Client: The target is an exonuclease domain-containing protein, and the site is a mostly helical patch on its surface. The binder is a 66-residue minibinder.

Target sequence: MVVVDCETTGLHDGAAILEVAAVNIDTGAELHFVPFVTREQLAQAQPMAMQMNRYYERGIWQRRLSPDSTDAAYWKLANMLAGNTFGGSNPAFDSRLLAAAMPDGAPEWHHRLADLAAFTAGKLNLDPVELPGLDAVCERLGVTVSDRHSALADAHATATCFTILREIPAAAL

Starting binder: SDANDVIVYIYEDKKGRIIVVYMDPDRGEAKVVVVSLDSNGSSSIIIPAPASMPDEELIAKTNRAL

Structure prediction before any mutation:
């Protein structure tokens, strides 16, 4: 399973990816990069999203890759995910944006996503309409997260939560 | 510790800089962060901005100060 987290300019369909982190929880392999973004994408960013991800306060805009290095980084991510399960705290959102950002001909990840909220609900016998967000899962499992809303910190927190939950016996059926 | 500052505007100025305007309504001040993507540099200024100031006036005042 490869856990992926993205920070973005918003939650809308035209949002740009600002930061990507991926952790293979089985091998320990890790990828972290700051994609190229245009002036227009930054100017059209939602203020609340940029406040939450602290893009300017963390200075990560100074680490932006060139367009060519961004393409190479997305190829590395695609190869890491190739034939693997894409996991996350909200993987439906992140996988949709990343699928649109992948280079033509990139290998595909497995079509079934590992959703941390759904997995937690199954392990803790929660109602399927009461799916916990990452903060609530971390609180229930005693996982302390510094630097929330960075892609790397959130990917590691998510990966830690999956690792803990995998060790919990499922309810007998 | 400075968690009360809220990003109210993000725009590109005539020089191609990204302008990030933070508002502190309790102080009647705006912190204006100027991001120069080509140089990977930034600077900031503080301008008087009462909470009642219209958005158009704040942007115009910001541009005059820069």
């Amino acid at each position: 399973m490869v856990v992926v987290d993205c920070e973005t300019t918003g939650l809308h369909d035209g949002a740009a990816i600002l930061e990507v982190a991926a952790v293979n929880i089985d091998t320990g392999a890790e990828l972290h990069f700051v994609p190229f973004v245009t002036r227009e994408q930054l100017a059209q960013a939602q203020p609340m999203a940029m406040q939450m991800n602290r893009y300017y306060e963390r200075g990560i805009w100074q680490r932006r890759l060139s367009p060519d290095s961004t393409d190479a980084a997305y190829w590395k991510l695609a190869n890491m995910l190739a034939g693997n399960t894409f996991g996350g705290s909200n993987p439906a959102f992140d996988s949709r944006l990343l699928a649109a950002a992948m280079p033509d001909g990139a290998p595909e990840w497995h079509h079934r996503l590992a959703d941390l909220a759904a997995f937690t609900a199954g392990k803790l016998n929660l109602d399927p309409v009461e799916l916990p967000g990452l903060d609530a899962v971390c609180e229930r499992l005693g996982v302390t997260v510094s630097d929330r809303h960075s892609a790397l910190a959130d990917a590691h927190a998510t990966a830690t939560c999956f690792t803990i939950l995998r060790e919990i016996p499922a309810a007998a059926l | 510790s400075d968690a009360n500052d809220v990003i109210v505007y993000i725009y590109e100025d005539k020089k191609g800089r990204i302008i990030v305007v933070y508002m502190d309504p309790d102080r009647g001040e705006a912190k204006v962060v100027v991001v120069s993507l080509d140089s990977n540099g930034s600077s900031s200024i503080i301008i008087p901005a009462p909470a009642s100031m219209p958005d158009e006036e704040l942007i115009a005042k910001t541009n005059r100060a820069l």

How do they meet?

Consultant: All the structures and outcomes here are computed predictions, and none is a laboratory measurement. The binder mainly presents strands. Its I7 lies against target P47, M50 and Q51, its I18 and L37 sit by target R39 and L42, and its Y22, D38 and N40 make polar contacts with target E57, R39 and Q62, respectively. Each mutant is compared with the parent sequence, meaning the best design so far.

Client: What do I7->V and E12->H do together in the binder's first strand?

Consultant: The model rates this mutant far less likely to bind. I7 rests on target P47, M50 and Q51, and E12 on target R39, but the mutant has no reliable placement. Neither substitution can be blamed alone.

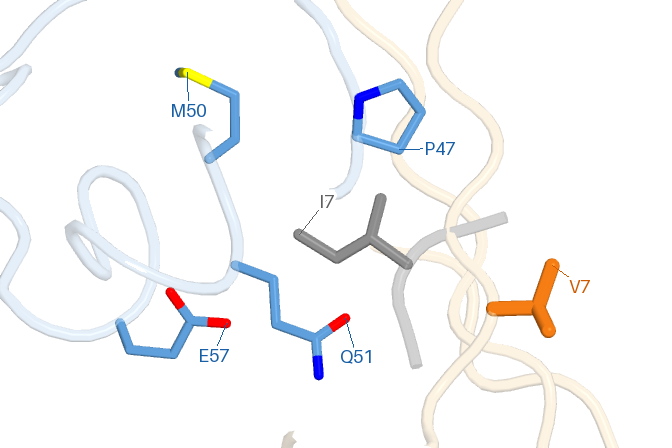
I7->V overlaid on the parent pose near target P47, M50, Q51 and E57, with the old side chain gray, the new one orange and target residues blue. Dashes in these pictures mark polar contacts in a single prediction; the text follows the consensus of the predictions, so the two can differ.

Client: And S36->D, in the third strand?

Consultant: Binding becomes more likely, by the model, and D36 joins the parent sequence. Serine and aspartate both only graze target W61, so the contacts here don't explain the gain.

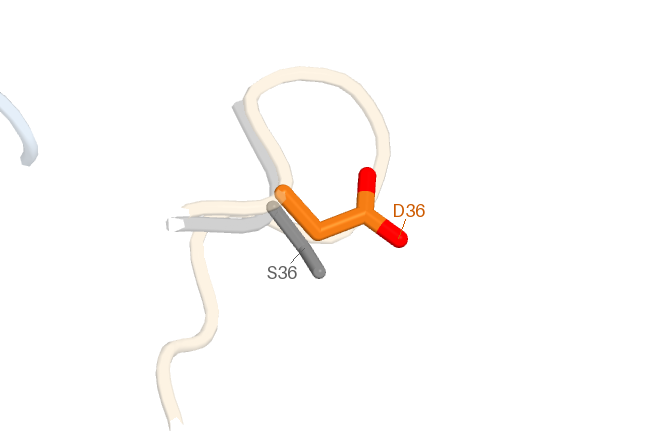
S36->D, with no target residue near enough to draw.

Client: How about I10->M with N40->V?

Consultant: That pair is predicted to be much less likely to bind. In the first strand, methionine keeps target M50 and adds A45 and P47. In the fourth, valine loses asparagine's hydrogen bonds to target Q62 and R64. Binder I18 also leaves target L42, and binder L37 loses its backbone hydrogen bond to R64.

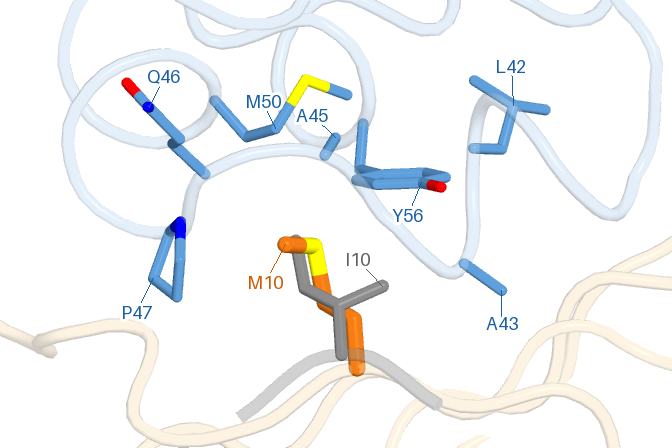
I10->M among target residues including A45, P47 and M50.

Client: What if the binder's loop takes L37->V?

Consultant: By the model, it is less likely to bind. Valine keeps target R39 and R64 but loses L42, and binder N40 drops its hydrogen bond to R64. The shorter side chain probably lacks the reach.

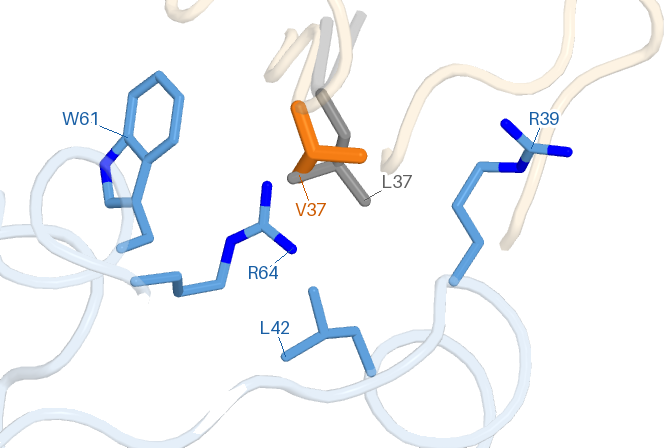
L37->V beside target R39, L42, W61 and R64.

Client: And N40->V alone?

Consultant: The predicted chance of binding falls. Valine still touches target Q62, but the hydrogen bonds to Q62 and R64 vanish, including the one from binder L37's backbone. Asparagine's amide seems to organize this corner. The larger drop with I10->M suggests that methionine adds a cost in that pair.

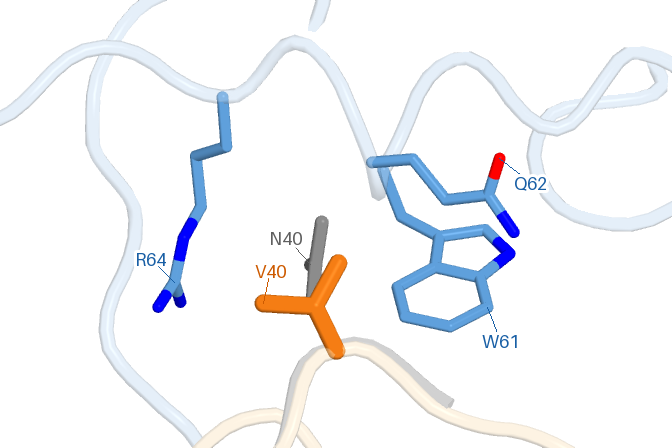
N40->V with target W61, Q62 and R64.

Client: What about D36->A plus D38->E?

Consultant: This mutant is far less likely to bind, and the model cannot place it confidently. In the parent sequence, D36 skims target W61 and loop residue D38 forms a salt bridge with target R39. Glutamate's extra length may spoil that pairing, but losing D36 could also matter.

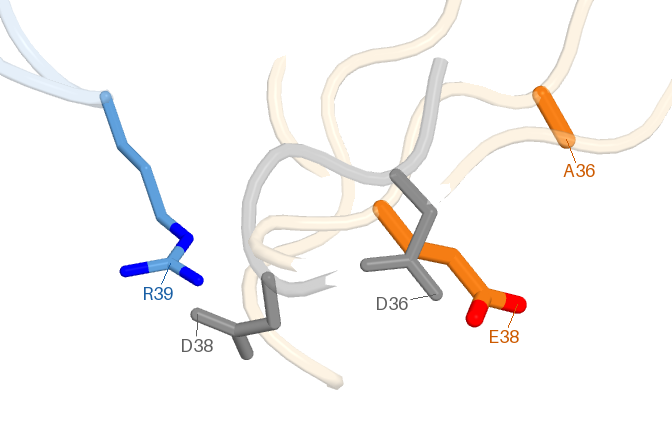
D38->E and D36->A overlaid on the parent pose, with target R39.

Client: How does L37->D fare?

Consultant: Its modelled likelihood of binding drops sharply. Leucine nestles against target R39, L42 and R64, whereas aspartate yields no dependable pose. Despite the two arginines, this spot appears to want nonpolar packing, perhaps against their hydrocarbon stems.

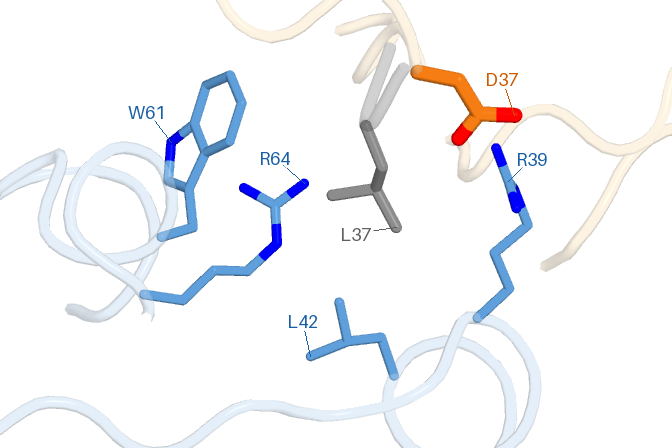
L37->D on the parent pose, amid target R39, L42, W61 and R64.

Client: And I18->M, in the second strand?

Consultant: It is about as likely to bind, by the model, so I18 stays. Both residues contact target R39, L42 and A43, suggesting that a flexible nonpolar chain of similar size can do the same job.

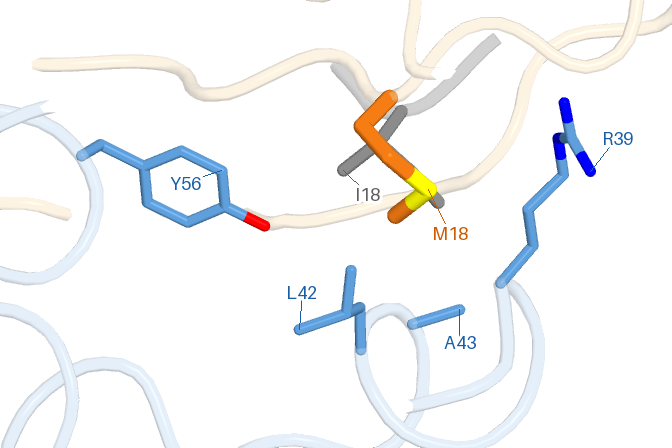
I18->M near target R39, L42, A43 and Y56.

Client: What comes of D5->H with S42->W?

Consultant: The model makes binding less likely. Loop position 5 goes from brushing target Q51 to a backbone hydrogen bond with it, while tryptophan in the fourth strand leans on target W61 as serine does. These contacts leave the decline unexplained.

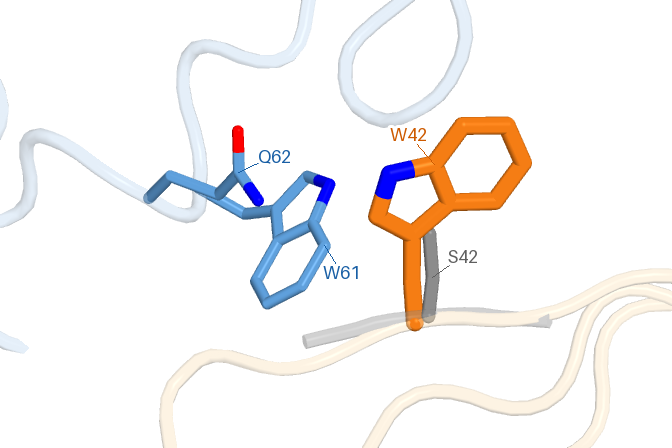
Binder S42->W beside target W61 and Q62.

Client: What about I18->Y?

Consultant: That mutant is much less likely to bind, according to the model. Isoleucine's fit against target R39, L42 and A43 gives way to an uncertain pose. Since methionine is tolerated, tyrosine's ring may be too bulky or rigid.

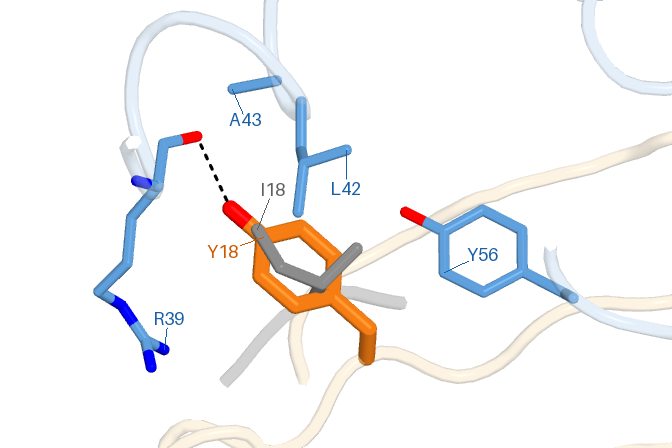
I18->Y with target R39, L42, A43 and Y56.

Client: And I7->T?

Consultant: Binding is predicted to be far less likely. Threonine holds neither the packing against target P47, M50 and Q51 nor the backbone hydrogen bond to Q51, although binder V8 now touches Q51. A smaller, more polar residue probably cannot anchor the strand there.

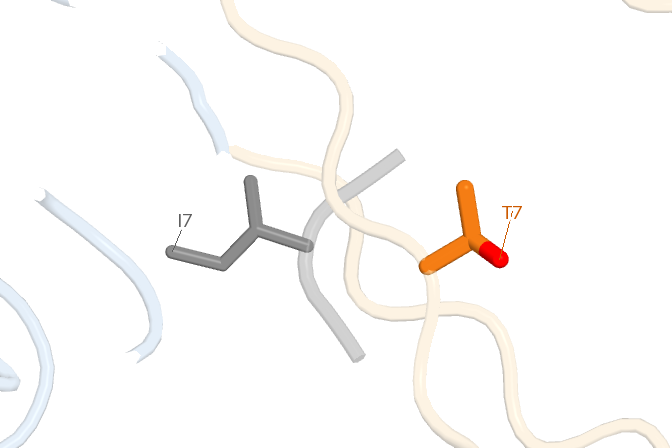
I7->T with the parent binder overlaid on the mutant pose and no target residue in drawing range.

Client: What does V33->L do in the third strand?

Consultant: It makes the design more likely to bind, by the model, and is carried forward. Valine has no lasting contact with the target, while leucine reaches its Y56. One extra carbon plausibly extends the nonpolar cover over that ring.

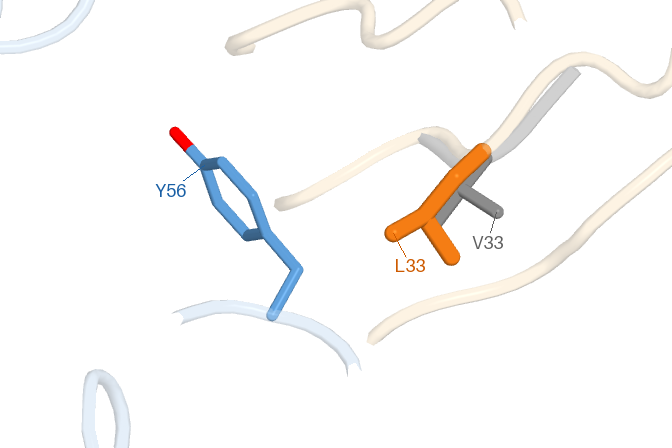
V33->L beside target Y56.

Client: How about V6->A with L37->E?

Consultant: The model finds this pair much less likely to bind and settles on no trustworthy pose. First-strand V6 only grazes target Q51, whereas L37 in the current parent sequence contacts target R39, L42, W61 and R64. Given L37->D, I suspect the charge, though it isn't isolated here.

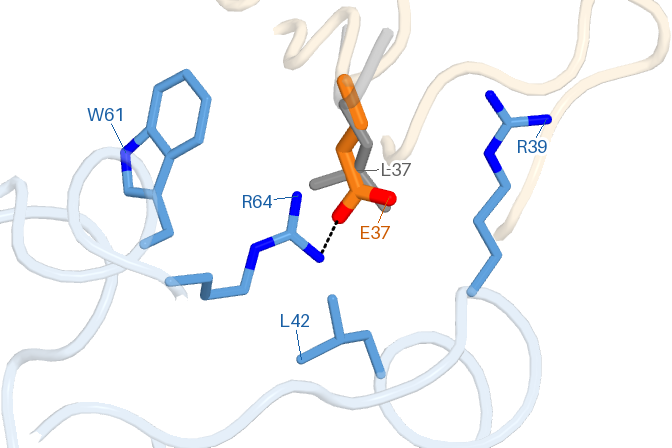
L37->E among target R39, L42, W61 and R64.

Client: And L37->S?

Consultant: Serine leaves the mutant far less likely to bind in the prediction. Leucine's packing dwindles to glancing contact with target R39 and R64, and binder N40 loses its hydrogen bond to R64. Even without a charge, losing nonpolar bulk appears costly.

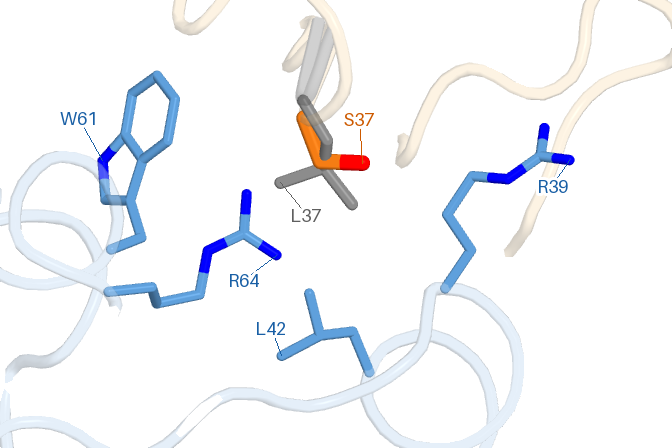
L37->S near target R39, L42, W61 and R64.

Client: What happens with S1->N and Y22->L?

Consultant: The computed likelihood of binding falls steeply. Position 1 makes no stable target contact either way. In the second strand, leucine still touches target E57 but lacks tyrosine's hydroxyl and loses the hydrogen bond, while binder I7 stops packing against target Q51. Y22->L is the likelier cause, though the pair cannot prove it.

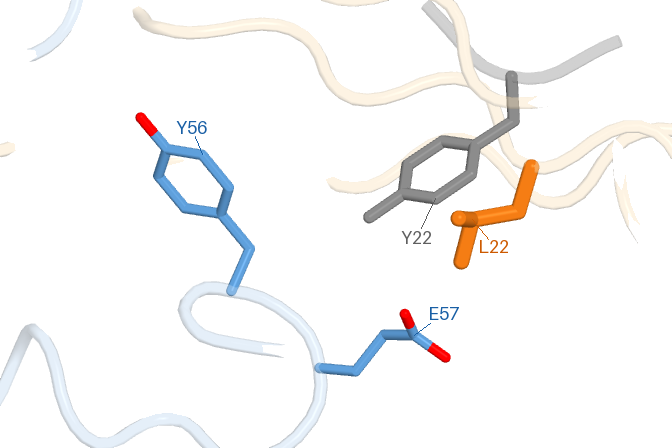
Y22->L with target Y56 and E57.

Client: And D5->T?

Consultant: The model sees essentially no change in the chance of binding, so D5 remains. Threonine turns a faint contact with target Q51 into a backbone hydrogen bond, as histidine does. An added hydrogen bond need not improve a design.

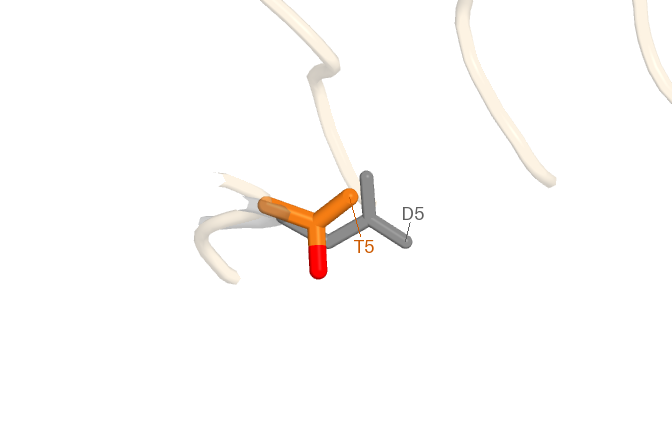
D5->T, with no target residue close enough to show.

Client: What about L37->F?

Consultant: It is far less likely to bind, by the model. Phenylalanine keeps target L42, W61 and R64 but loses R39 and the backbone hydrogen bond to R64. Binder N40 also loses its hydrogen bonds to target Q62. The ring is nonpolar, but its shape probably displaces the loop.

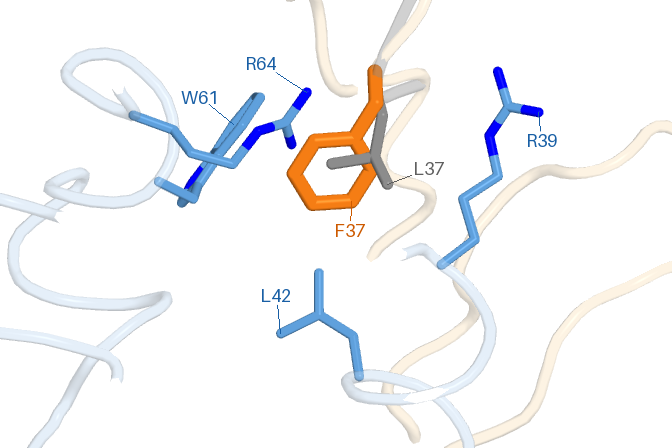
L37->F amid target R39, L42, W61 and R64.

Client: And L37->E paired with G41->I?

Consultant: The prediction makes binding much less likely. With leucine's packing and fourth-strand glycine's light touch on target W61 both altered, no convincing pose emerges. That matches the other acidic substitutions at binder position 37, leaving isoleucine's own effect unknown.

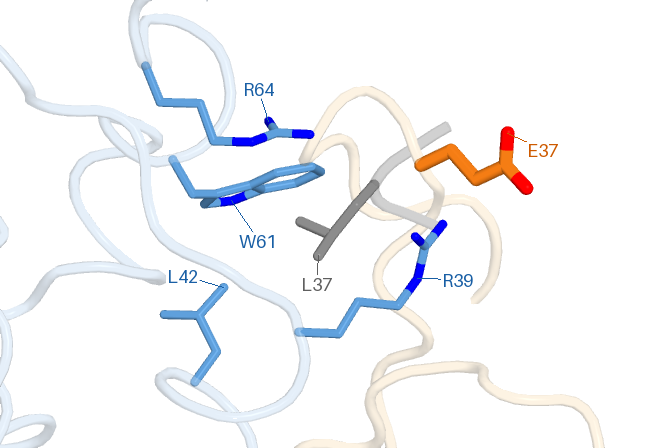
L37->E overlaid on the parent pose, with target R39, L42, W61 and R64.

Client: How do Y9->V and G41->T fare?

Consultant: Together they are more likely to bind, by the model, and both enter the parent sequence. First-strand position 9 skims target P47 before and after. Threonine adds a faint touch on target Q62 to that on W61, while binder L37 stops packing against W61. These small shifts don't explain the gain, and neither substitution gets sole credit.

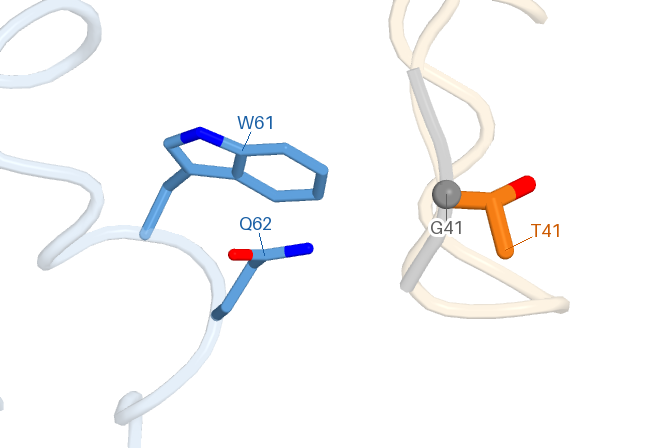
G41->T beside target W61 and Q62.

Client: Which design ranks highest overall?

Consultant: The one carrying Y9->V, V33->L, S36->D and G41->T. The model rates it far more likely to bind than the start and is confident in its interface.

Its sequence: SDANDVIVVIYEDKKGRIIVVYMDPDRGEAKVLVVDLDSNTSSSIIIPAPASMPDEELIAKTNRAL

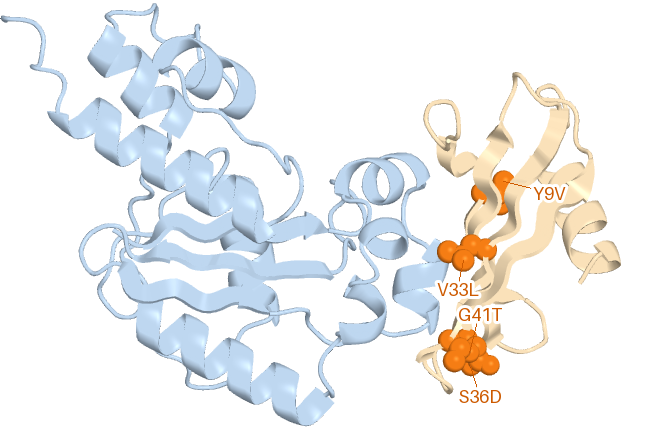
The whole final complex, with the target pale blue, the binder pale orange and side chains that differ from the start as orange spheres.

Client: So what does this target want from a binder?

Consultant: The predictions favor nonpolar side chains of well-matched size. Binder position 37 prefers leucine against target R39, L42 and R64 over every smaller, polar, acidic or aromatic replacement tried. Position 7 favors isoleucine against target P47, M50 and Q51. Position 18 accepts isoleucine or methionine beside target R39, L42 and A43, and leucine at 33 reaches target Y56.

Around that packing, they favor binder N40 for its hydrogen bonds to target Q62 and R64. Keeping binder Y22 for target E57 and binder D38 for target R39 also looks prudent, though that evidence comes from paired substitutions. Binder D36 and the V9 and T41 pair are favored without a clear explanation from their contacts.

The predictions argue against threonine at 7, tyrosine at 18 and valine at 40, and against putting an acid at 37 simply because the target has arginines nearby.